# Substitutions in a minibinder against a Halolamina protein

The target was the twin-arginine translocation signal domain-containing protein from Halolamina.

Target sequence: MDDRTITRRDALRIGGAAAVAGVAGCSGGIAGSANATVYGQWTPEREGSGADQGGESMRAMQPADLDENRHTLGDRYDLMAAFLEPPVPTMAFGELDSVYYNGSWTSSLYGVEAEFDQSAMVAAYQDELDAETVNSTYSGYELYRVDATLSSYLVGVADGRIAIAAAGDQDRAAMESLIDAREDGDRRVGSDGPLASIQSAVGQESYTQVSIGDDVGIEVGETAPTAVATGFSVADSEEDLLSITSGFVLPETVTDPEAAVEARVEADASVGVLDYGDADVSTESGVVVATQERHVDDALAF

Starting minibinder, 75 residues: MKKFEDEEDVREFLYEASKMMKRMLKKYSNGEISDEKIRRILKLFYQVLRRELKKQGIDVSDEFMDDIIDEVMSD

A model of the two together, with the target as the first chain:
Amino acid sequence: MDDRTITRRDALRIGGAAAVAGVAGCSGGIAGSANATVYGQWTPEREGSGADQGGESMRAMQPADLDENRHTLGDRYDLMAAFLEPPVPTMAFGELDSVYYNGSWTSSLYGVEAEFDQSAMVAAYQDELDAETVNSTYSGYELYRVDATLSSYLVGVADGRIAIAAAGDQDRAAMESLIDAREDGDRRVGSDGPLASIQSAVGQESYTQVSIGDDVGIEVGETAPTAVATGFSVADSEEDLLSITSGFVLPETVTDPEAAVEARVEADASVGVLDYGDADVSTESGVVVATQERHVDDALAF
Amino acid sequence: MKKFEDEEDVREFLYEASKMMKRMLKKYSNGEISDEKIRRILKLFYQVLRRELKKQGIDVSDEFMDDIIDEVMSD
């Protein structure tokens, strides 16, 4: 039993002035925008994933909100926590306000927002994970290297924010791009493009996954969408229902995008988890949106 | 996702990913998680992995994945 870990978690759960200061400090900032999304705030303007494979996938979630509905989500919550939990000492997955994850076999990037004291979190990284300072600060983030048994990564700690980059020789460049997106607005959604369209049409769910370019992996009719998003929130905890929202950005060559998605929906009606069958289809800001309500046992909303 | 050369390469990937997930589930639960719950969660995890494999044109059956789960749980 790790008494030190339990004690620190209890102290952090009491809440902190940092969270209040963060809210108070958001006037005119991006965090204060009513339409801001986790993936919109953290996805860098243009960086390495396009250079490697022509595609990109990301996941964005609000773990504290997911944890409030833990009983409804059941095994899916435990899977999400086990699979997507960032290495943040002293805080459980469900204590985090937001988590951004962008990962491949060669890199893992996290952006985390949570209520914690910056100095205490730095000490926790040093004491529990043997983090070593790299004697550098970037945009208010104190930077450290963690050499775990099977991985090495940079972590940047600022007030209420943690950035994590494991990208081999590109660790520092990836870290700086992630921080620049969050702190300086150097974001993909600041330009016209499929992620900006997804943000406008789909918005923020408790969990959202976005795939762009070659990482989309599905076809609508005979066309691969430029981007696909799928997200969920708990719609009714007493009936164990999820609200599932998907967004499709189709190439300009598609003459009737809504009809193409409707045809896919009808074709998928009896296909397994993650299918779009029986969805209600509409168009929002040029994005075709498919919505469903499903029992948690009948959906892979993760 | 990793490029795969043949079925054994895919099987090894799924096996190692499942072992990692099992380890992570035990860490997350402080060892309090039952084997039955691990199996259920691995089945959910495989739906995610199946989607990623399909992006590479690789289709795996439920039986193939269940066999791998059985092997992981036997370790």

Every structure and binding outcome here was computed, and none was measured.

## Round 1: L44W

The interface after L44W was predicted to be far less stable than that of the parent, the best design so far, which here was the starting sequence. In the binder's second helix, L44 had rested against target D75. With tryptophan there, the binder could not be placed with confidence, perhaps because the large ring did not fit the space that leucine occupied. The substitution was dropped.

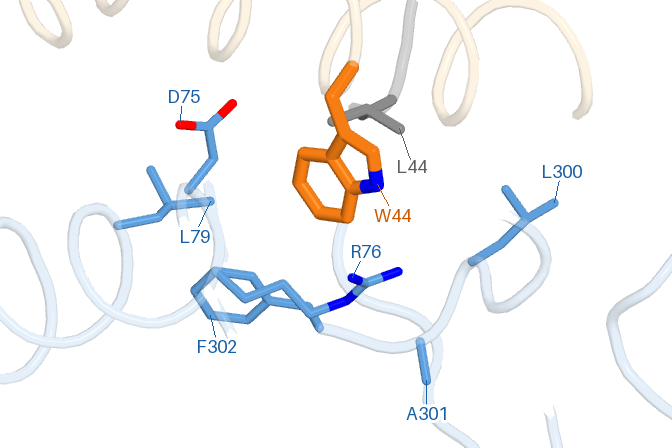
L44W with the old side chain in gray, the new one in orange, and target residues including D75, L79 and F302 in blue. Throughout, dashed lines are the polar contacts of just the one model drawn; the text counts only contacts that most of the models share.

## Round 2: K2I

Computed binding for K2I was far weaker, and the parent stayed. K2, in the loop at the binder's N-terminus, had lain against target W105, whereas the variant had no reliable binding position. Lysine can offer an aromatic ring both a flexible carbon chain and a positive charge, which a purely hydrophobic side chain may be unable to replace.

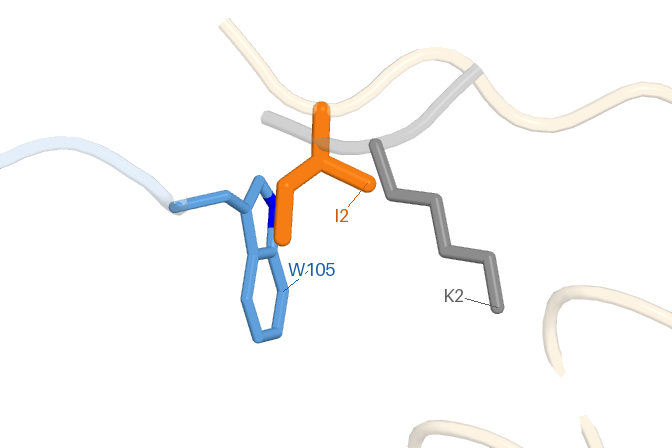
K2I beside target W105, with the variant laid onto the parent's pose.

## Round 3: L25W

L25W made for a much worse predicted binder and was discarded. L25, in the binder's first helix, had touched A82 on a target helix, a simple pairing of nonpolar side chains. No convincing complex emerged with tryptophan, suggesting that size and shape mattered here as well as hydrophobicity.

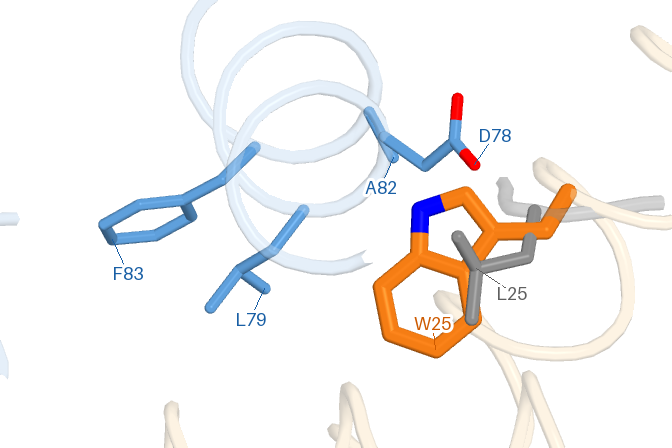
L25W overlaid on the parent's pose, near target D78, L79, A82 and F83.

## Round 4: L25E

L25E left the binder's modelled hold far looser than the parent's. Where leucine had met target A82, the variant gave no trustworthy contacts to inspect. Glutamate would put a negative charge against a methyl group and near the target's acidic D78, both plausible costs. Leucine stayed.

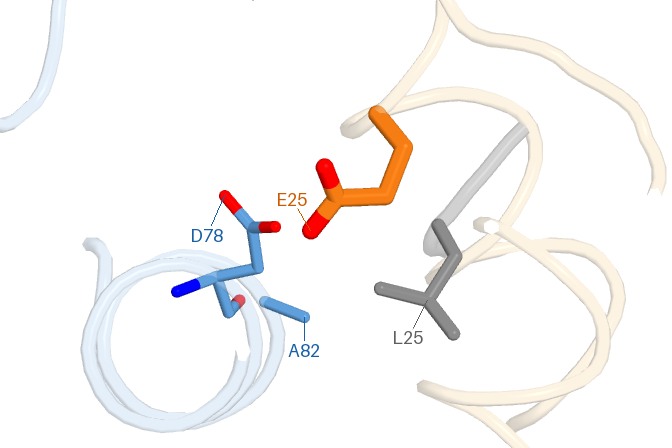
L25E with target D78 and A82.

## Round 5: K55V

The K55V variant was predicted to bind far more weakly than the parent and was set aside. K55, in the binder's second helix, had reached G217 in a target loop, but with valine the binder's placement became uncertain. A short, neutral side chain may have lost both that reach and any attraction to nearby target D215.

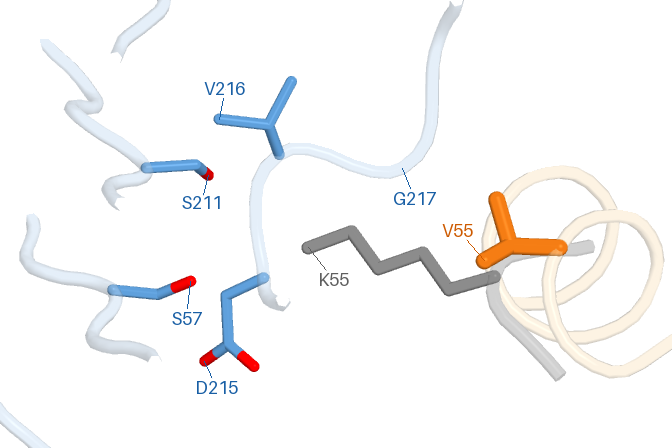
K55V superimposed on the parent's pose, with target residues including S57, D215 and G217.

## Round 6: R40E

After R40E, the interface was expected to be much less stable. R40, in the binder's second helix, had leaned on target D75 and formed a salt bridge with it. The variant found no dependable pose, probably because reversing the charge turned attraction into repulsion. The parent kept its arginine.

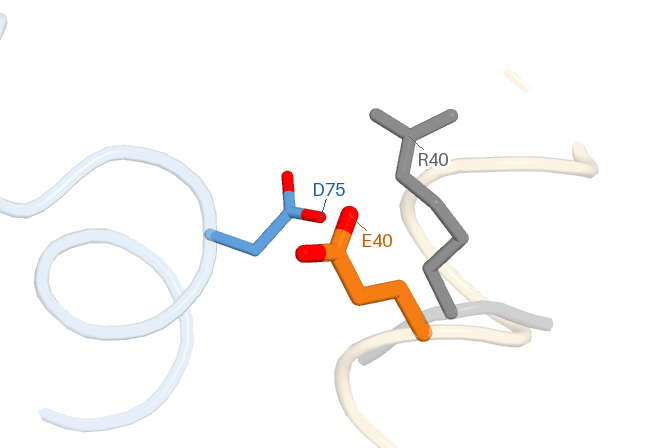
R40E and target D75, with the variant placed in the parent's pose.

## Round 7: Q47E

The computation for Q47E gave far weaker binding, so it was not kept. Q47, in the binder's second helix, had contacted L300 near the target's C-terminus, and the variant could not be positioned reliably. Glutamate is almost the same shape as glutamine, so the likelier problem was an added negative charge facing an already acidic target.

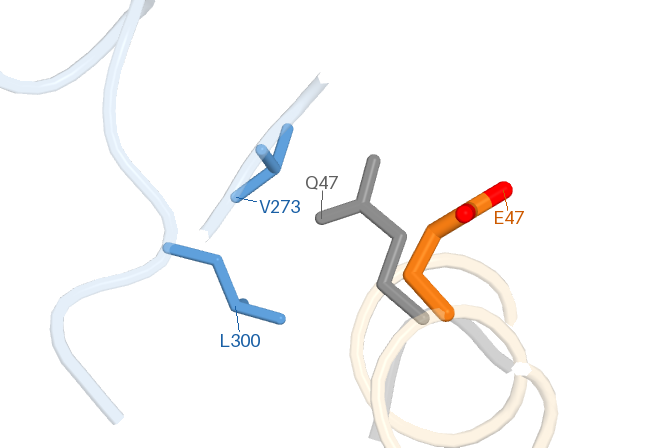
Q47E laid onto the parent's pose, beside target V273 and L300.

## Round 8: L25H

Against the target, L25H produced a far worse binder in the prediction and was rejected. No well-defined arrangement replaced the contact between binder L25 and target A82. Histidine, glutamate and tryptophan had now all fared badly here, which suggested a preference for a moderately sized aliphatic side chain.

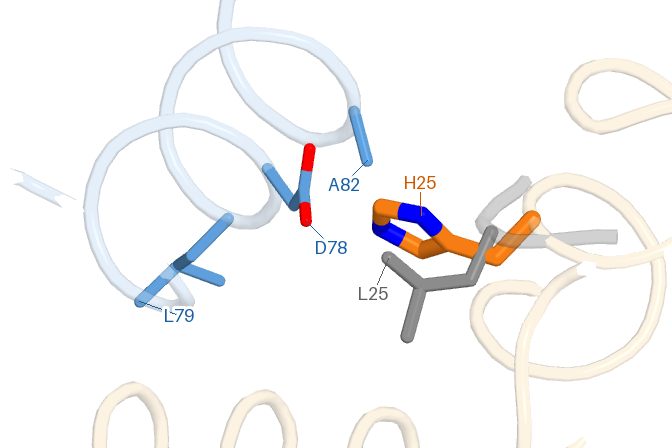
L25H overlaid on the parent's pose, with target D78, L79 and A82.

## Round 9: Y28R

Y28R left the binder's predicted hold tighter than the parent's. In the binder's first helix, Y28 had hydrogen-bonded to target R70 and D78 and sat against D78 and A81. Arginine instead lay along target A81 and A82 and formed a salt bridge with E85.

The pose shifted, and binder M24 lost its contact with target F83. The new charge pair plausibly outweighed the lost interactions, and the Y28R design became the parent.

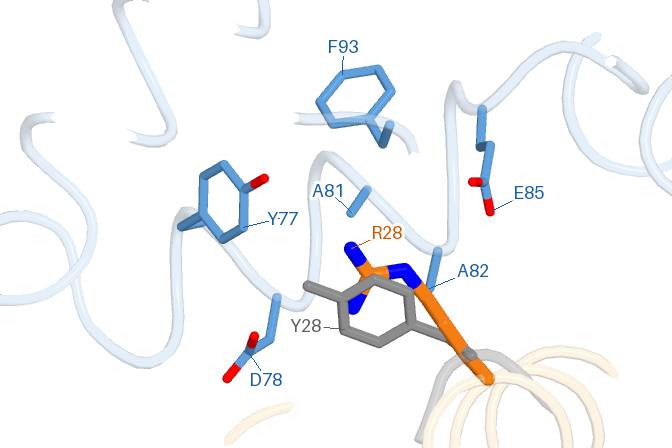
Y28R with the old binder laid onto the new pose, among target residues including D78, A81, A82 and E85.

## Round 10: F13E

The F13E variant and the parent were predicted to bind about equally well. F13, in the binder's first helix, had rested on target W105, while glutamate touched target I6 in a shifted pose. Either the aromatic pairing contributed little or the rearrangement made up for it. With no clear gain, phenylalanine stayed.

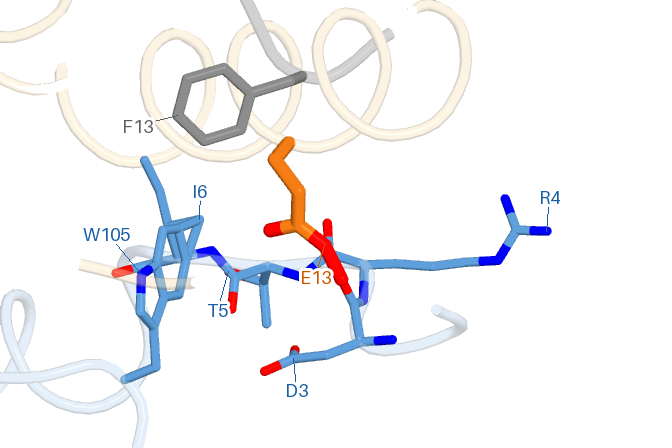
F13E with target D3, R4, T5, I6 and W105.

## Round 11: S29F

The modelled interface after S29F was less stable. S29, in the binder's first helix, had no consistent partner, whereas phenylalanine met target D78. The binder moved, and its F13, M20 and L44 gained contacts with target I14, A11 and R76, respectively, while its K37 stopped nestling against D78.

The added contacts did not pay off, possibly because a nonpolar ring is a poor neighbour for aspartate compared with lysine. The parent was retained.

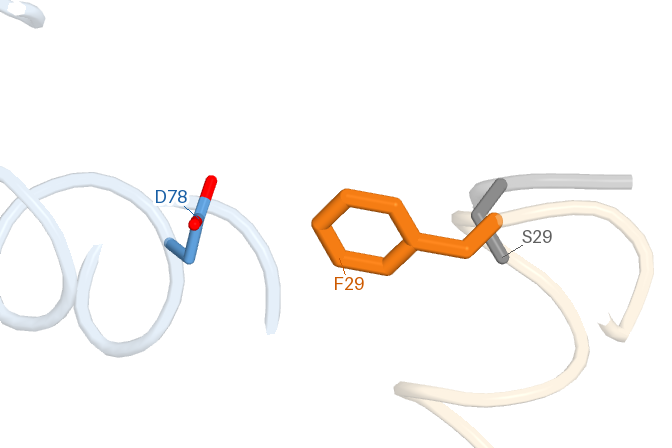
S29F next to target D78.

## Round 12: Y46K

Computed binding for Y46K was tighter. Neither tyrosine nor lysine made a lasting contact with the target from this position in the binder's second helix, so direct contacts did not explain the gain. The pose did shift, and extra positive charge may have suited the acidic target at a distance. Y46K joined Y28R in the parent.

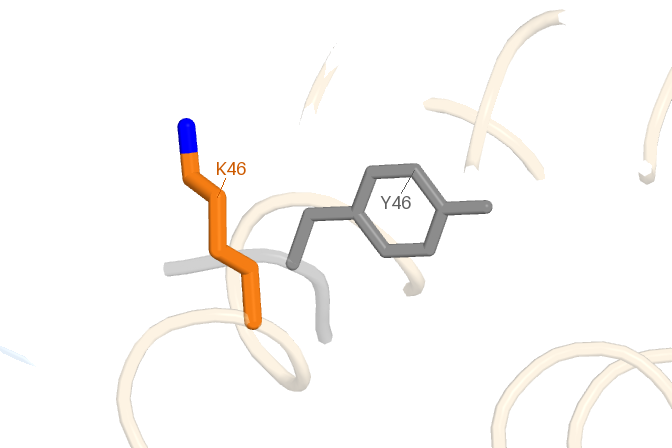
Y46K, with no target residue close enough to be drawn.

## Round 13: K2L

K2L made for a far worse predicted binder and was dropped. K2, in the binder's N-terminal loop, had still been touching target W105, and with leucine no credible complex was found. This echoed K2I in an earlier parent: two differently branched hydrophobic residues both fared badly, pointing to the loss of lysine's charge or reach.

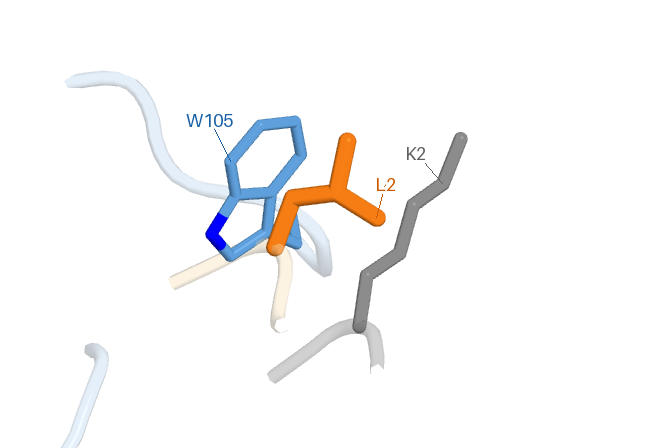
K2L near target W105, with the variant superimposed on the parent's pose.

## Round 14: L44I

L44I loosened the binder's expected hold on the target. Leucine in the second helix had contacted target D75, and isoleucine touched both D75 and L79 as the pose moved. The extra contact did not account for the decline. Taken with L44W, the result suggested that leucine's particular shape fitted better than either added bulk or a branch next to the backbone, and L44 remained.

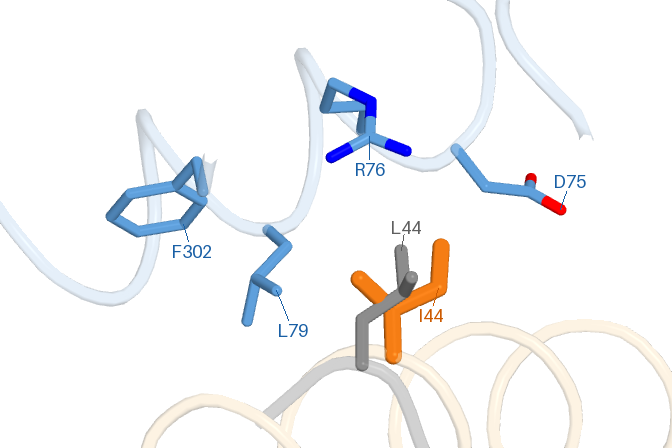
L44I with target D75, R76, L79 and F302.

## Round 15: M24R

The M24R variant was predicted to bind more tightly than the parent. M24, in the binder's first helix, had only grazed target A82. Arginine settled against that residue and hydrogen-bonded to the backbone of both A82 and F83. The pose shifted as well, bringing binder R50 against target V271.

Arginine's tip can donate hydrogen bonds to backbone carbonyls, which methionine's side chain cannot, and this probably made a marginal contact useful. M24R was carried forward with Y28R and Y46K.

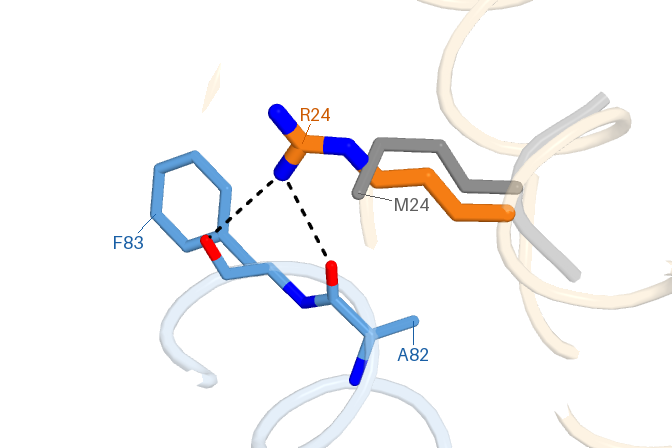
M24R beside target A82 and F83.

## Round 16: Q47V

The interface after Q47V was predicted to be about as stable as before. In this parent, Q47 on the second helix touched target L300 and A301 and hydrogen-bonded to the A301 backbone. Valine kept only a packing contact with A301, so the hydrogen bond appeared dispensable. That fitted the idea that charge had been the trouble with Q47E, although the parents differed. Glutamine was retained.

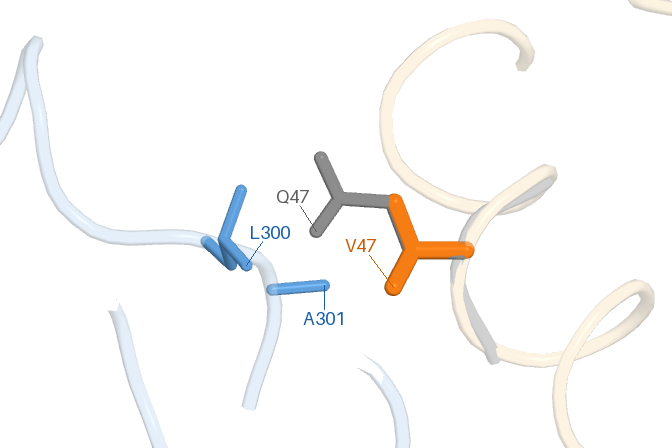
Q47V with target L300 and A301.

## Round 17: M1S

Computed binding for M1S was essentially unaltered. M1, at the tip of the binder's N-terminal loop, had no regular target partner, and serine merely brushed target Q53. The pose shifted and binder R50 lost its contact with target V271, at no evident cost. The substitution was not adopted.

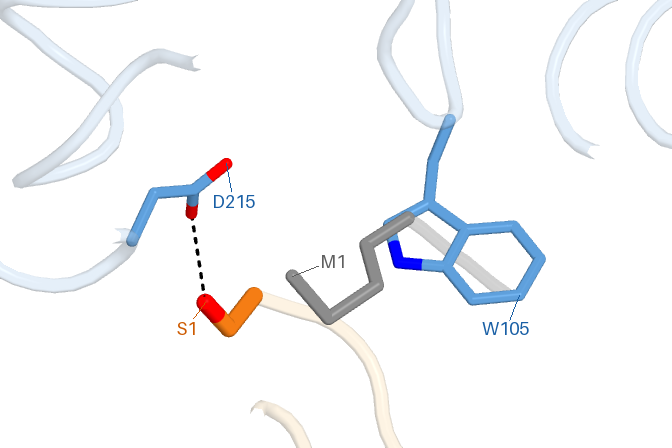
M1S with the old binder laid onto the new pose, showing target W105 and D215.

## The resulting design

The best design was M24R+Y28R+Y46K. It was predicted to bind far better than the starting minibinder, and its interface was modelled with confidence.

Final sequence: MKKFEDEEDVREFLYEASKMMKRRLKKRSNGEISDEKIRRILKLFKQVLRRELKKQGIDVSDEFMDDIIDEVMSD

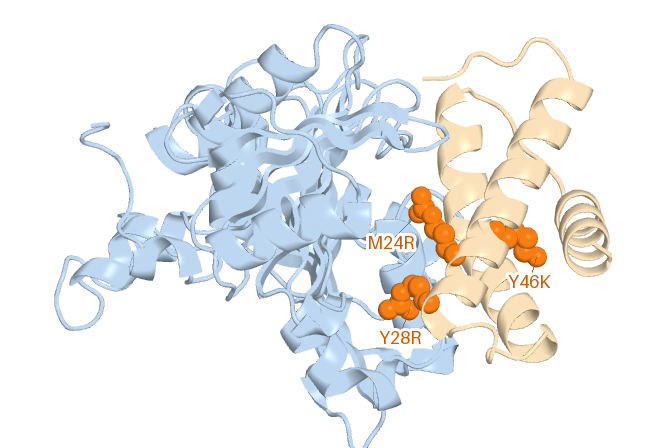
The whole final complex, with the target in pale blue, the binder in pale orange and the side chains of M24R+Y28R+Y46K as orange spheres.

## What this target wants from a binder

The predictions favored a nonpolar centre, with binder M21, L25, I41, F45 and V48 covering target L79, A82, F83 and F302, and binder L44 sitting against target D75 and A301. Of these binder positions, only 25 and 44 were varied, and leucine beat every alternative tried at both.

Around that centre, they favored long, positively charged side chains. Binder K37 formed salt bridges with target D75 and D78, while binder R40, R28 and K55 paired with target D75, E85 and D215, respectively. Binder R24 hydrogen-bonded to the target backbone at A82 and F83, as binder R51 did at F302 despite the like charge of nearby target R59. Lysine was also preferred at binder positions 2 and 46, though neither was among the final contacts.

Binder positions 1, 13 and 47 were more forgiving, accepting serine, glutamate and valine, respectively, with little predicted change. The predictions argued against glutamate at 25, 40 or 47, aromatic rings at 25, 29 or 44, isoleucine at 44, and hydrophobic replacements for K2 or K55. Overall, they favored keeping the nonpolar centre intact and adding positive side chains at its edge, particularly where these could reach a target carboxylate or backbone carbonyl.